# Redesigning a minibinder for an M15 metallopeptidase

The target was an M15 family metallopeptidase from Saccharibacillus.

Target sequence: MPPANPPTPPPKPPSPVRPRPAKRRRKSGWRGWLTLALLLCLLAAGWKALSYFGYVPEVPGVERSESGGRIIALHPEIREKSERLIRLAADRGIDVVITSDFRGIDEQDELFRQGRDKPGNIVTNARGGQSYHNFGLAIDFALRDGSGRIVWDMELDRSGNGRSDWMEVVELAKEMGFEWGGDWSNFRDYPHLQLTFGYTLRQLQNGRYPPGSAVESPEPAPNAGSSN

Starting binder sequence: SMAAFLEAQMKLYKLAMAQYQEWRREFAEEGDDDEEEEAELELMGRLLQIAKAMLQRFISVYAAYLRRHGEPVPEFMQQ

Folding the sequences together gives this model.
Amino acid sequence: MPPANPPTPPPKPPSPVRPRPAKRRRKSGWRGWLTLALLLCLLAAGWKALSYFGYVPEVPGVERSESGGRIIALHPEIREKSERLIRLAADRGIDVVITSDFRGIDEQDELFRQGRDKPGNIVTNARGGQSYHNFGLAIDFALRDGSGRIVWDMELDRSGNGRSDWMEVVELAKEMGFEWGGDWSNFRDYPHLQLTFGYTLRQLQNGRYPPGSAVESPEPAPNAGSSN
Amino acid sequence: SMAAFLEAQMKLYKLAMAQYQEWRREFAEEGDDDEEEEAELELMGRLLQIAKAMLQRFISVYAAYLRRHGEPVPEFMQQ
């Protein structure tokens, strides 16, 4: 009996080519375009904000909003750094006193008039709005000597290490990011420390203030409501 | 804060890059000859390089500001 080896069936026709589906954007591609668009928009907006705060050159003639109000006190970050400066100096045996911090524009103008329109020594070349003190971005310091007197003595060495206590305070302040008035090329101000956050006096005079500045609140809406 | 904003932008860039790379893998695995989709992939890759360059520049400018003012520079900004 021959084993029935039936003829090899004809090869099946190839499966019909399925119609190519309508082109569909992959979920990953669509999400990628949305994410990239958002990123590019936020980067452009952030760069504009960065230039508005003075980190990059301003375009001339751009008007600022006047809604921000006036600076009324020392910047809180500078207050915190000045307190830390006092503590760090004390750890070195140096007694630091903050002798001045915020000075309003009118107060600055009165100080400028001393020795010019009024009796006294000349103590500043800055008019109102020409000092970082007017925008809460500067402090003045002095030292206490061994008797507890406040002194402007750049030779004092109470720490006993052969270095000027004054210059040690300046070193600490610079490590915190302060600029020192003693480094200026003209009209040096050895008690003066400032932290400008990259803002120029021109920007500050135009009401552009560092984030966190102690700004007088805009006129608040009257609130006859309850207190909590 | 500007630092928190830049950190969020860095995370958003990493997300966009991951989505792009997943799309590239899917396209390659399918072996598709779709010239329009390949052109879109190339365009997105170029725009991602531009976005990376913008973000790096932004970080560089702000890090320089922080260093001038004695502020710590966050780790994600140290490149």

All structures and binding effects here were predicted, and none were measured.

## 1. Met44 to Ile

Met44, in the binder's second helix, rested against target Gly32 and Trp33. When Ile was introduced there, predicted binding was greatly weakened, and the starting design remained the running best. The candidate could not be placed reliably on the target. Ile branches close to the backbone and may have fitted poorly where flexible Met had lain.

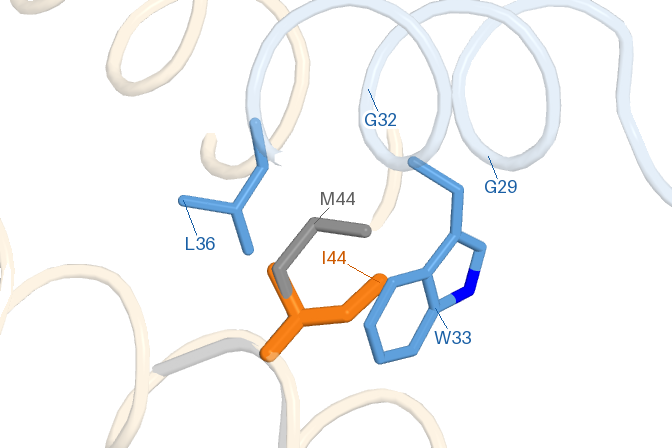
Met44 to Ile, with the old side chain gray, the new one orange, and target Gly29, Gly32, Trp33 and Leu36 blue. Each close-up shows one of several predicted models, with close polar atoms joined by dashes; the description keeps to bonds found in a majority of the models.

## 2. Glu36 to Ile and Glu37 to Arg

In the second helix, Glu36 had no stable partner, while Glu37 formed a salt bridge with target Arg26. This candidate was predicted to lose affinity and was dropped. Its binding position was uncertain. Charge repulsion near Arg26 was a plausible cause, though neither change was tested alone.

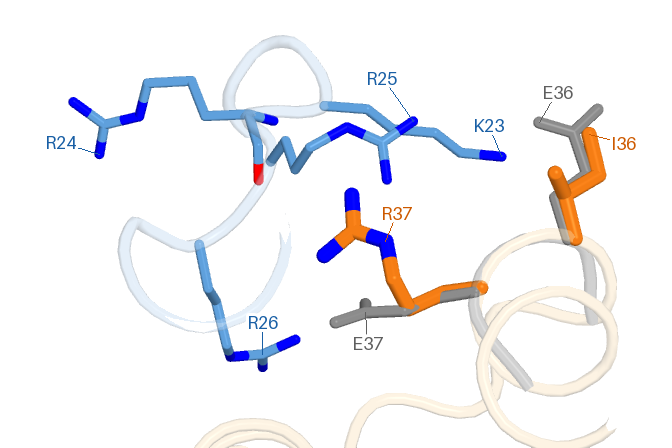
Glu36 to Ile and Glu37 to Arg, with target Lys23, Arg24, Arg25 and Arg26.

## 3. Leu12 to Asn and His69 to Ser

First-helix Leu12 touched target Thr35, Leu38 and Leu39, while second-helix His69 made no lasting contact. For this pair, computed binding was steady, and neither change was kept. The binder shifted, with Asn12 retaining only Leu39 and Ser69 staying free. The contacts did not explain this tolerance.

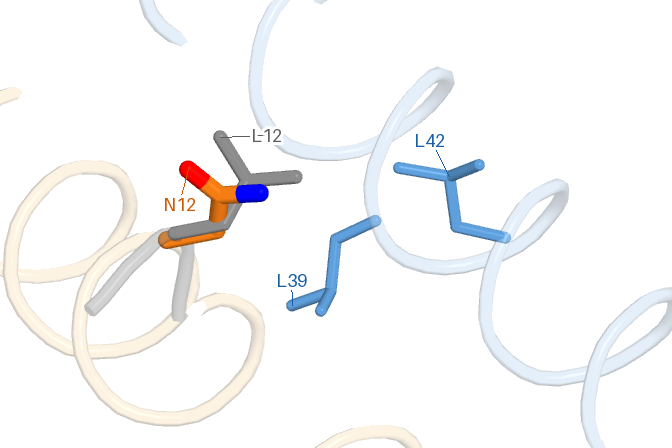
Leu12 to Asn, with target Leu39 and Leu42.

## 4. Glu37 to Lys and Arg68 to Met

Binder Glu37 paired with target Arg26, and Arg68, late in the second helix, had no regular partner. Together the changes were unfavorable for predicted binding and were discarded. No dependable placement emerged. A positive charge facing Arg26 was again a suspect, but Met68 could have contributed.

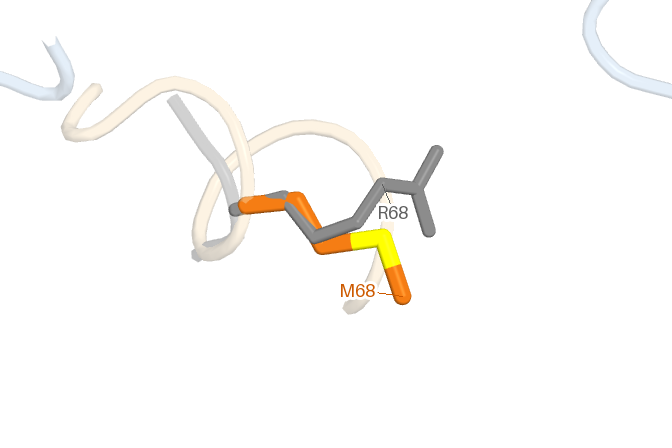
Arg68 to Met, with no target residue near enough to draw.

## 5. Phe58 to Met

Phe58, in the second helix, lay against target Gly46, Trp47 and Leu50. With Met in place, the binder was predicted to outbind the running best, and replaced it.

Met58 kept those partners and added target Leu43. As the binder shifted, its Glu40 gained a hydrogen bond to target Trp33 and its Tyr62 met Leu50, while its Gln9 left target Leu39. A flexible hydrophobic chain probably followed this helical surface better than a rigid ring.

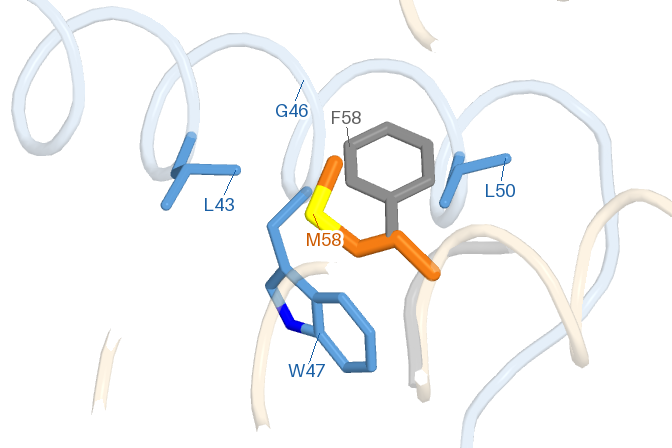
Phe58 to Met, with target Leu43, Gly46, Trp47 and Leu50.

## 6. Glu37 to Gln and Met58 to Phe

Binder Glu37 now lacked a stable partner, while Met58 touched target Leu43, Gly46, Trp47 and Leu50. The prediction for this pair was a probable impairment, so both original residues stayed. Gln37 only grazed target Arg26, Phe58 lost Leu43, and the recent gains at binder Glu40 and Tyr62 vanished. That reversal pointed to position 58 as the likelier cause.

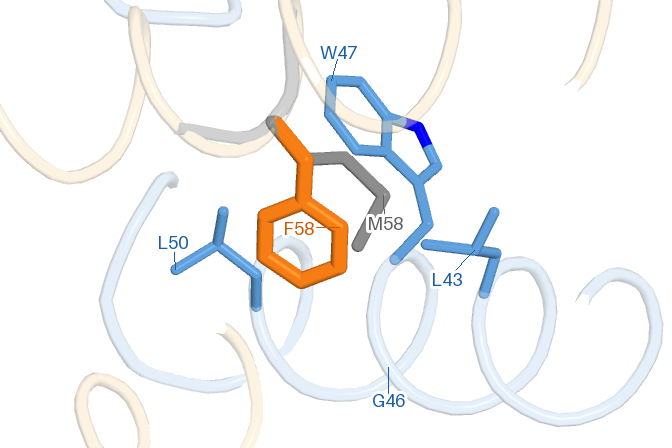
Met58 to Phe, with target Leu43, Gly46, Trp47 and Leu50.

## 7. Gln56 to Met

Second-helix Gln56 had no consistent target contact. When Met was introduced, modelled binding was essentially unchanged, and the change was set aside. The binder moved, but Met56 found no partner either, presumably leaving its hydrophobic surface unused.

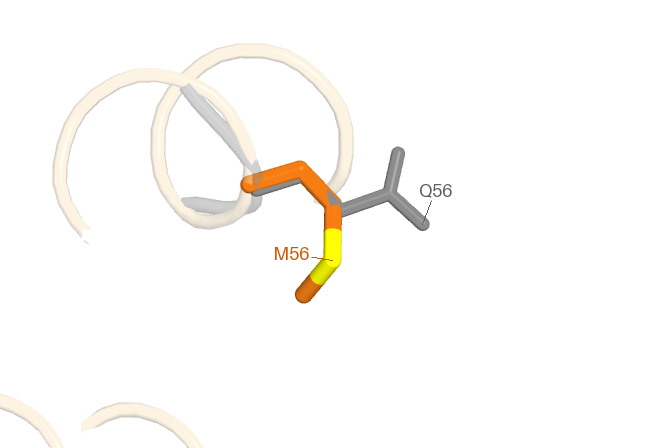
Gln56 to Met, with no target residue near enough to draw.

## 8. Leu15 to Phe

First-helix Leu15 leaned on target Thr35. The Phe candidate was expected to keep the affinity of the running best and was not adopted. The ring also touched Thr35, but binder Leu12 lost that contact as the complex adjusted. Extra bulk apparently bought nothing.

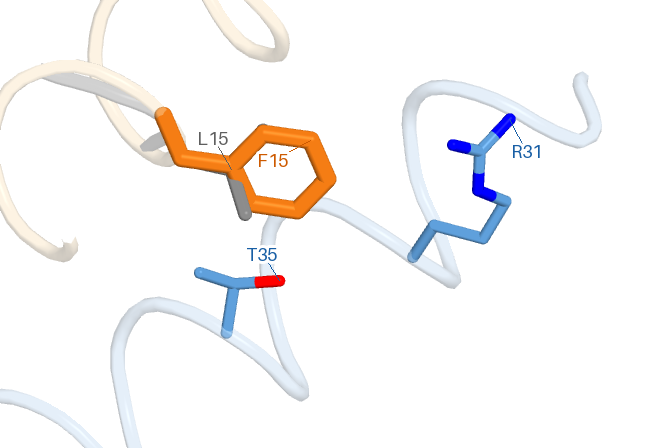
Leu15 to Phe, with target Arg31 and Thr35.

## 9. Arg57 to Lys and Met58 to Gln

Binder Arg57 touched target Trp47, and Met58 covered target Leu43, Gly46, Trp47 and Leu50. The pair was neutral for predicted binding and was not kept. Lys57 held Trp47, while Gln58 retained Gly46, Trp47 and Leu50 and hydrogen-bonded to the Leu43 backbone. Binder Phe5 also reached target Ala45. Gln resembles Met in length and flexibility, which may have let it stand in.

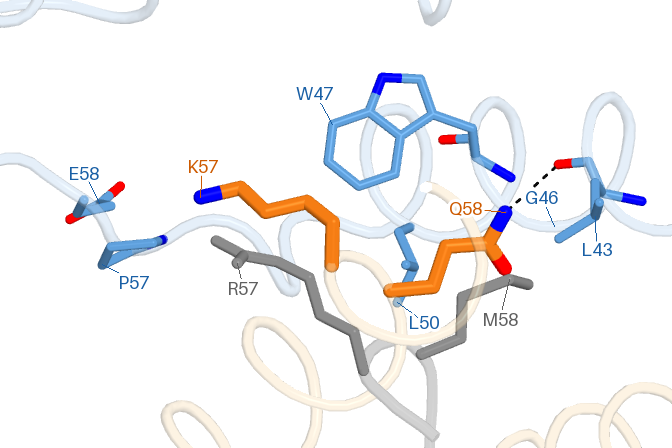
Arg57 to Lys and Met58 to Gln, with target Leu43, Gly46, Trp47, Leu50, Pro57 and Glu58.

## 10. Glu26 to Asp

First-helix Glu26 only brushed target Ser28. For Asp, computed binding held steady, and Glu was retained. The binder shifted, but the shorter acid still skimmed Ser28, suggesting that little depended on its reach.

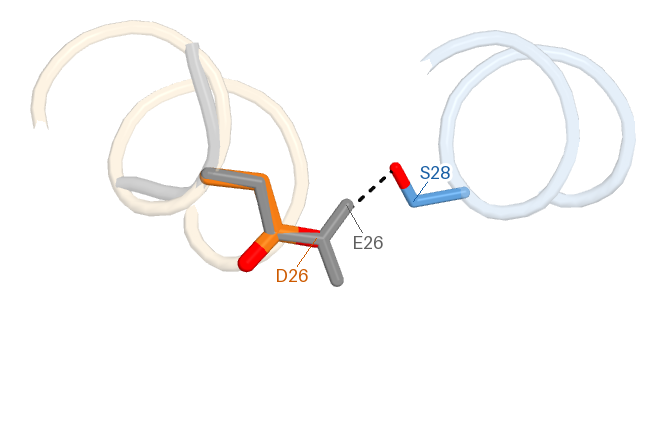
Glu26 to Asp, with target Ser28.

## 11. Ala16 to Thr and Glu30 to Asp

In the first helix, Ala16 sat against target Thr35, while Glu30 had no lasting partner. With both changes in place, the modelled binder appeared to match the running best, which stayed.

Thr16 hydrogen-bonded to Thr35 and reached target Leu36, as did binder Met44. Binder Asp30 and Asp32 formed salt bridges with target Arg26 and Lys23, respectively. However, binder Leu12 and Leu15 lost Thr35, and Gln9 lost target Leu43, so gains and losses may have cancelled.

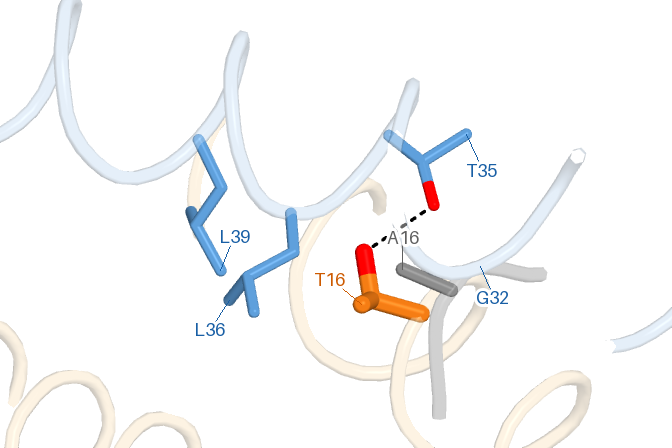
Ala16 to Thr, with target Gly32, Thr35, Leu36 and Leu39.

## 12. Met44 to Gln

Binder Met44 still lay over target Gly32 and Trp33. The prediction for Gln was a probable wash, and Met stayed. Gln44 kept both partners despite some binder movement, suggesting that a long, unbranched shape mattered more here than strict hydrophobicity.

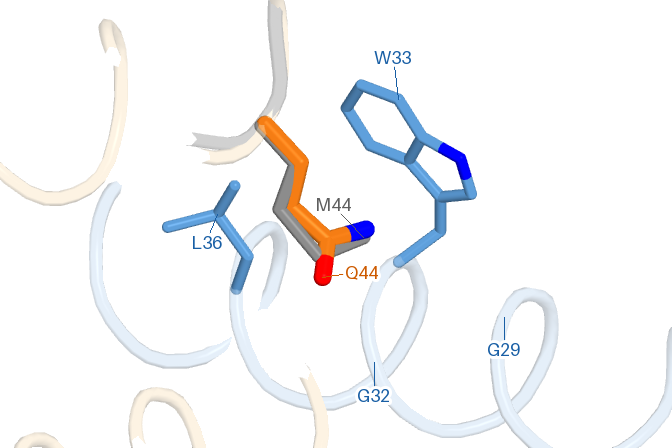
Met44 to Gln, with target Gly29, Gly32, Trp33 and Leu36.

## 13. Met44 to Leu and Arg68 to Met

Binder Met44 touched target Gly32 and Trp33, and Arg68 now grazed target Gly54 and Tyr55. When both changes were introduced, predicted binding was weakened, and they were dropped.

In the shifted complex, Leu44 traded Gly32 for target Leu36, Met68 brushed target Pro211, and binder Gln9 lost target Leu43. Branching at position 44 may again have hurt, although Met68 had also appeared in an earlier losing pair.

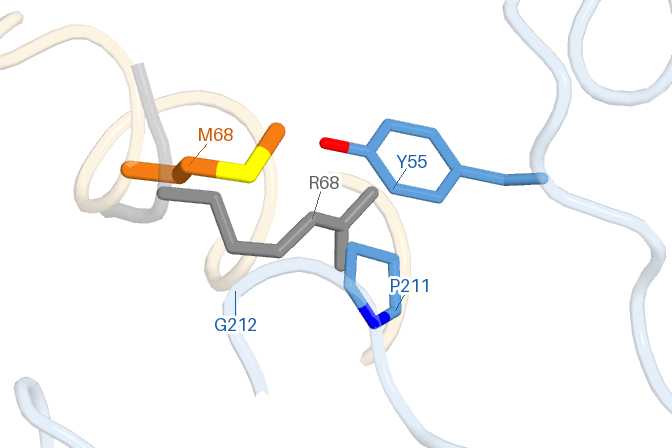
Arg68 to Met, with target Tyr55, Pro211 and Gly212.

## 14. Glu26 to Gln and Leu43 to Met

Binder Glu26 lightly touched target Ser28, and the binder's own Leu43 rested on target Trp33. This candidate was predicted to keep the affinity of the running best and was passed over. The binder shifted, Gln26 hydrogen-bonded to Ser28, and Met43 held Trp33. The new bond may have been worth little more than one to water.

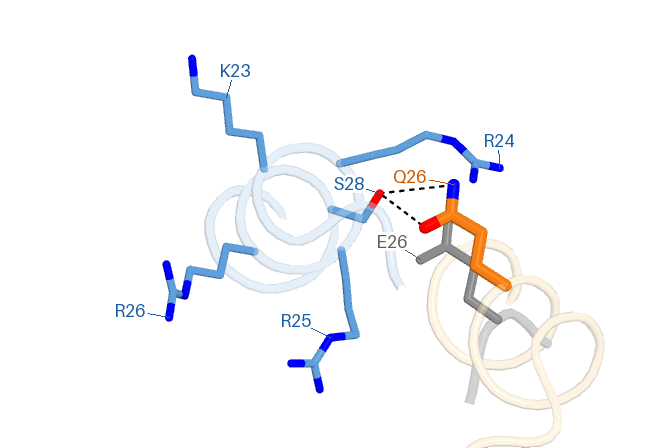
Glu26 to Gln, with target Lys23, Arg24, Arg25, Arg26 and Ser28.

## 15. Gln9 to Leu and Arg24 to Tyr

In the first helix, Gln9 lay against target Leu42 and Leu43, while Arg24 had no stable partner. The pair was strongly favorable for predicted binding, and this candidate became the running best.

Leu9 kept the same neighbors, now meeting leucines with a nonpolar side chain. Tyr24 hydrogen-bonded to target Asp145 and nestled against it, Val151 and Asp153, in a region of strands and loops. The binder shifted, bringing its Met10 and Tyr13 onto target Phe187 and its Met17 onto target Trp152. Engaging this second surface probably drove the gain, but neither change could be credited alone.

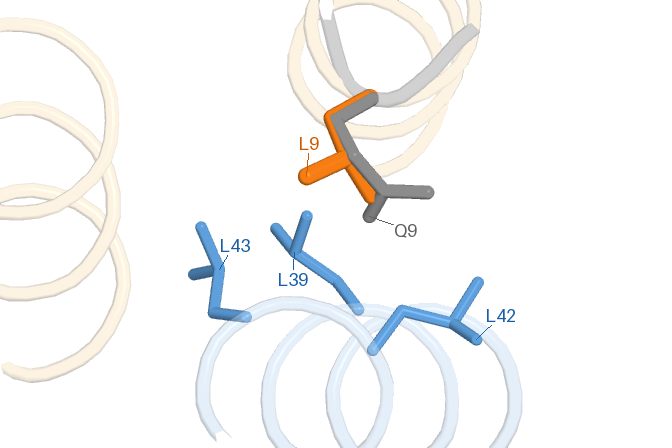
Gln9 to Leu, with target Leu39, Leu42 and Leu43.

## 16. Glu42 to Phe and Gln79 to Tyr

Second-helix Glu42 skimmed target Ile150 and Trp152. Gln79, ending the binder's tail, touched target Trp184 and hydrogen-bonded through its backbone to target Ser185. For this pair, computed binding was much lower, and both changes were rejected.

The binder moved, Phe42 met target Pro9, and Tyr79 only grazed target Trp184, Ser185 and Asn186. Binder Met17 and Tyr20 lost Trp152. One or both bulky rings may have pried the binder from the second surface.

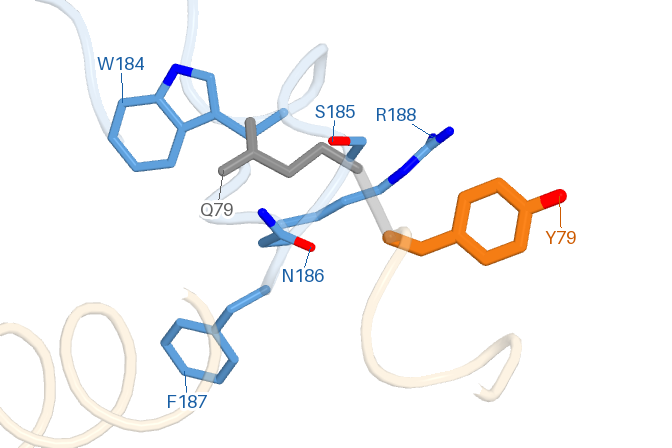
Gln79 to Tyr, with target Trp184, Ser185, Asn186, Phe187 and Arg188.

## 17. Gln49 to Lys and Met58 to Gln

Second-helix Gln49 rested on target Trp152, and Met58 on target Leu43, Gly46, Trp47 and Leu50. With both changes in place, the modelled binder appeared to underperform the running best by a wide margin and was discarded.

Gln58 made the same contacts as in candidate 9, but Lys49 had no firm partner. The binder shifted, its Met17 leaving Trp152 and its Met10 and Tyr13 leaving target Phe187. Lys49 was the likelier culprit, although Gln58 had been tolerated only in a different background.

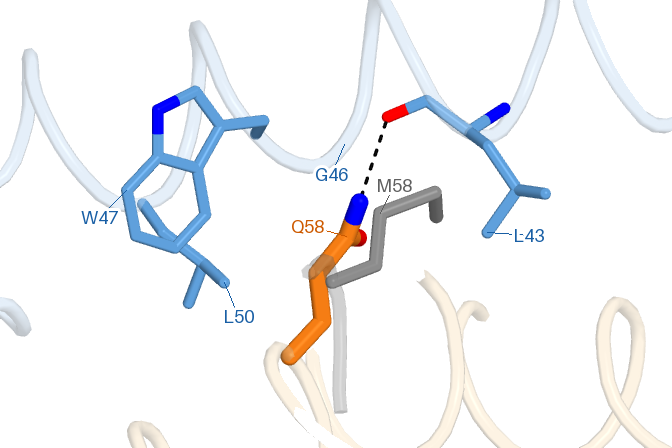
Met58 to Gln, with target Leu43, Gly46, Trp47 and Leu50.

## 18. Val61 to Ala

Second-helix Val61 made glancing contact with target Tyr55 and Arg127. The prediction for Ala was a probable wash, so Val stayed. Ala61 just reached target Gln130, consistent with a position that contributed little.

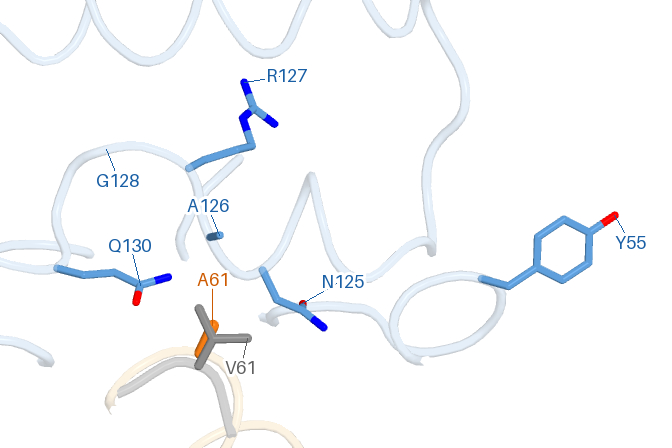
Val61 to Ala, with target Tyr55, Asn125, Ala126, Arg127, Gly128 and Gln130.

## What this target wanted from a binder

Candidate 15 was the overall best, carrying Gln9 to Leu, Arg24 to Tyr and Phe58 to Met. It was predicted to bind far better than the starting design, with a confidently modelled interface.

Final binder sequence: SMAAFLEALMKLYKLAMAQYQEWYREFAEEGDDDEEEEAELELMGRLLQIAKAMLQRMISVYAAYLRRHGEPVPEFMQQ

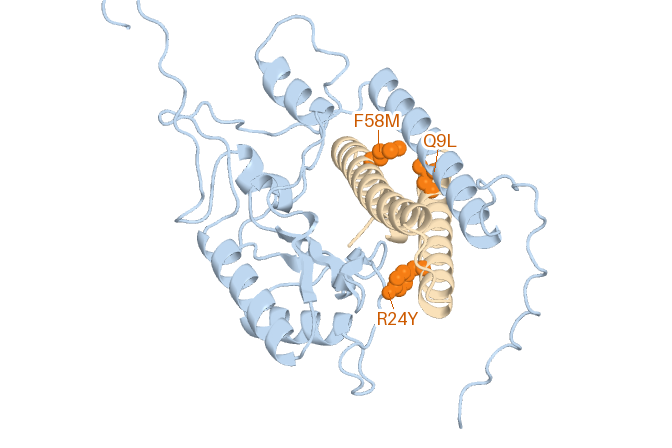
The final complex, with the target pale blue, the binder pale orange and the changed side chains as orange spheres.

The predictions favored hydrophobic cover along the target's helical stretch from Gly32 to Leu50, supplied by binder residues including Phe5, Leu9, Met44, Leu47, Leu55 and Met58. Positions 44 and 58 suited long, flexible, unbranched side chains. Met served at both, while Gln was tolerated at 44 and in one of two pairings at 58.

They also favored a grip on the target's strands and loops. Leu9 and Tyr24 arrived together, with the tyrosine offering both a ring and a hydrogen bond to target Asp145. Binder Met17, Tyr20 and Gln49 held target Trp152, the hydrophobic side chains of Met10 and Tyr13 met target Phe187, and the tail's backbone bonded to target Ser185 and Asn186.

The predictions argued against Ile at binder position 44 and Phe at 58. Evidence from paired changes also cautioned, less firmly, against Leu44, Met68, Lys49, a positive charge at 37, and aromatic rings at 42 and 79. Once the second surface was engaged, both large predicted losses came with lost contacts to target Trp152, making that packing a priority to preserve.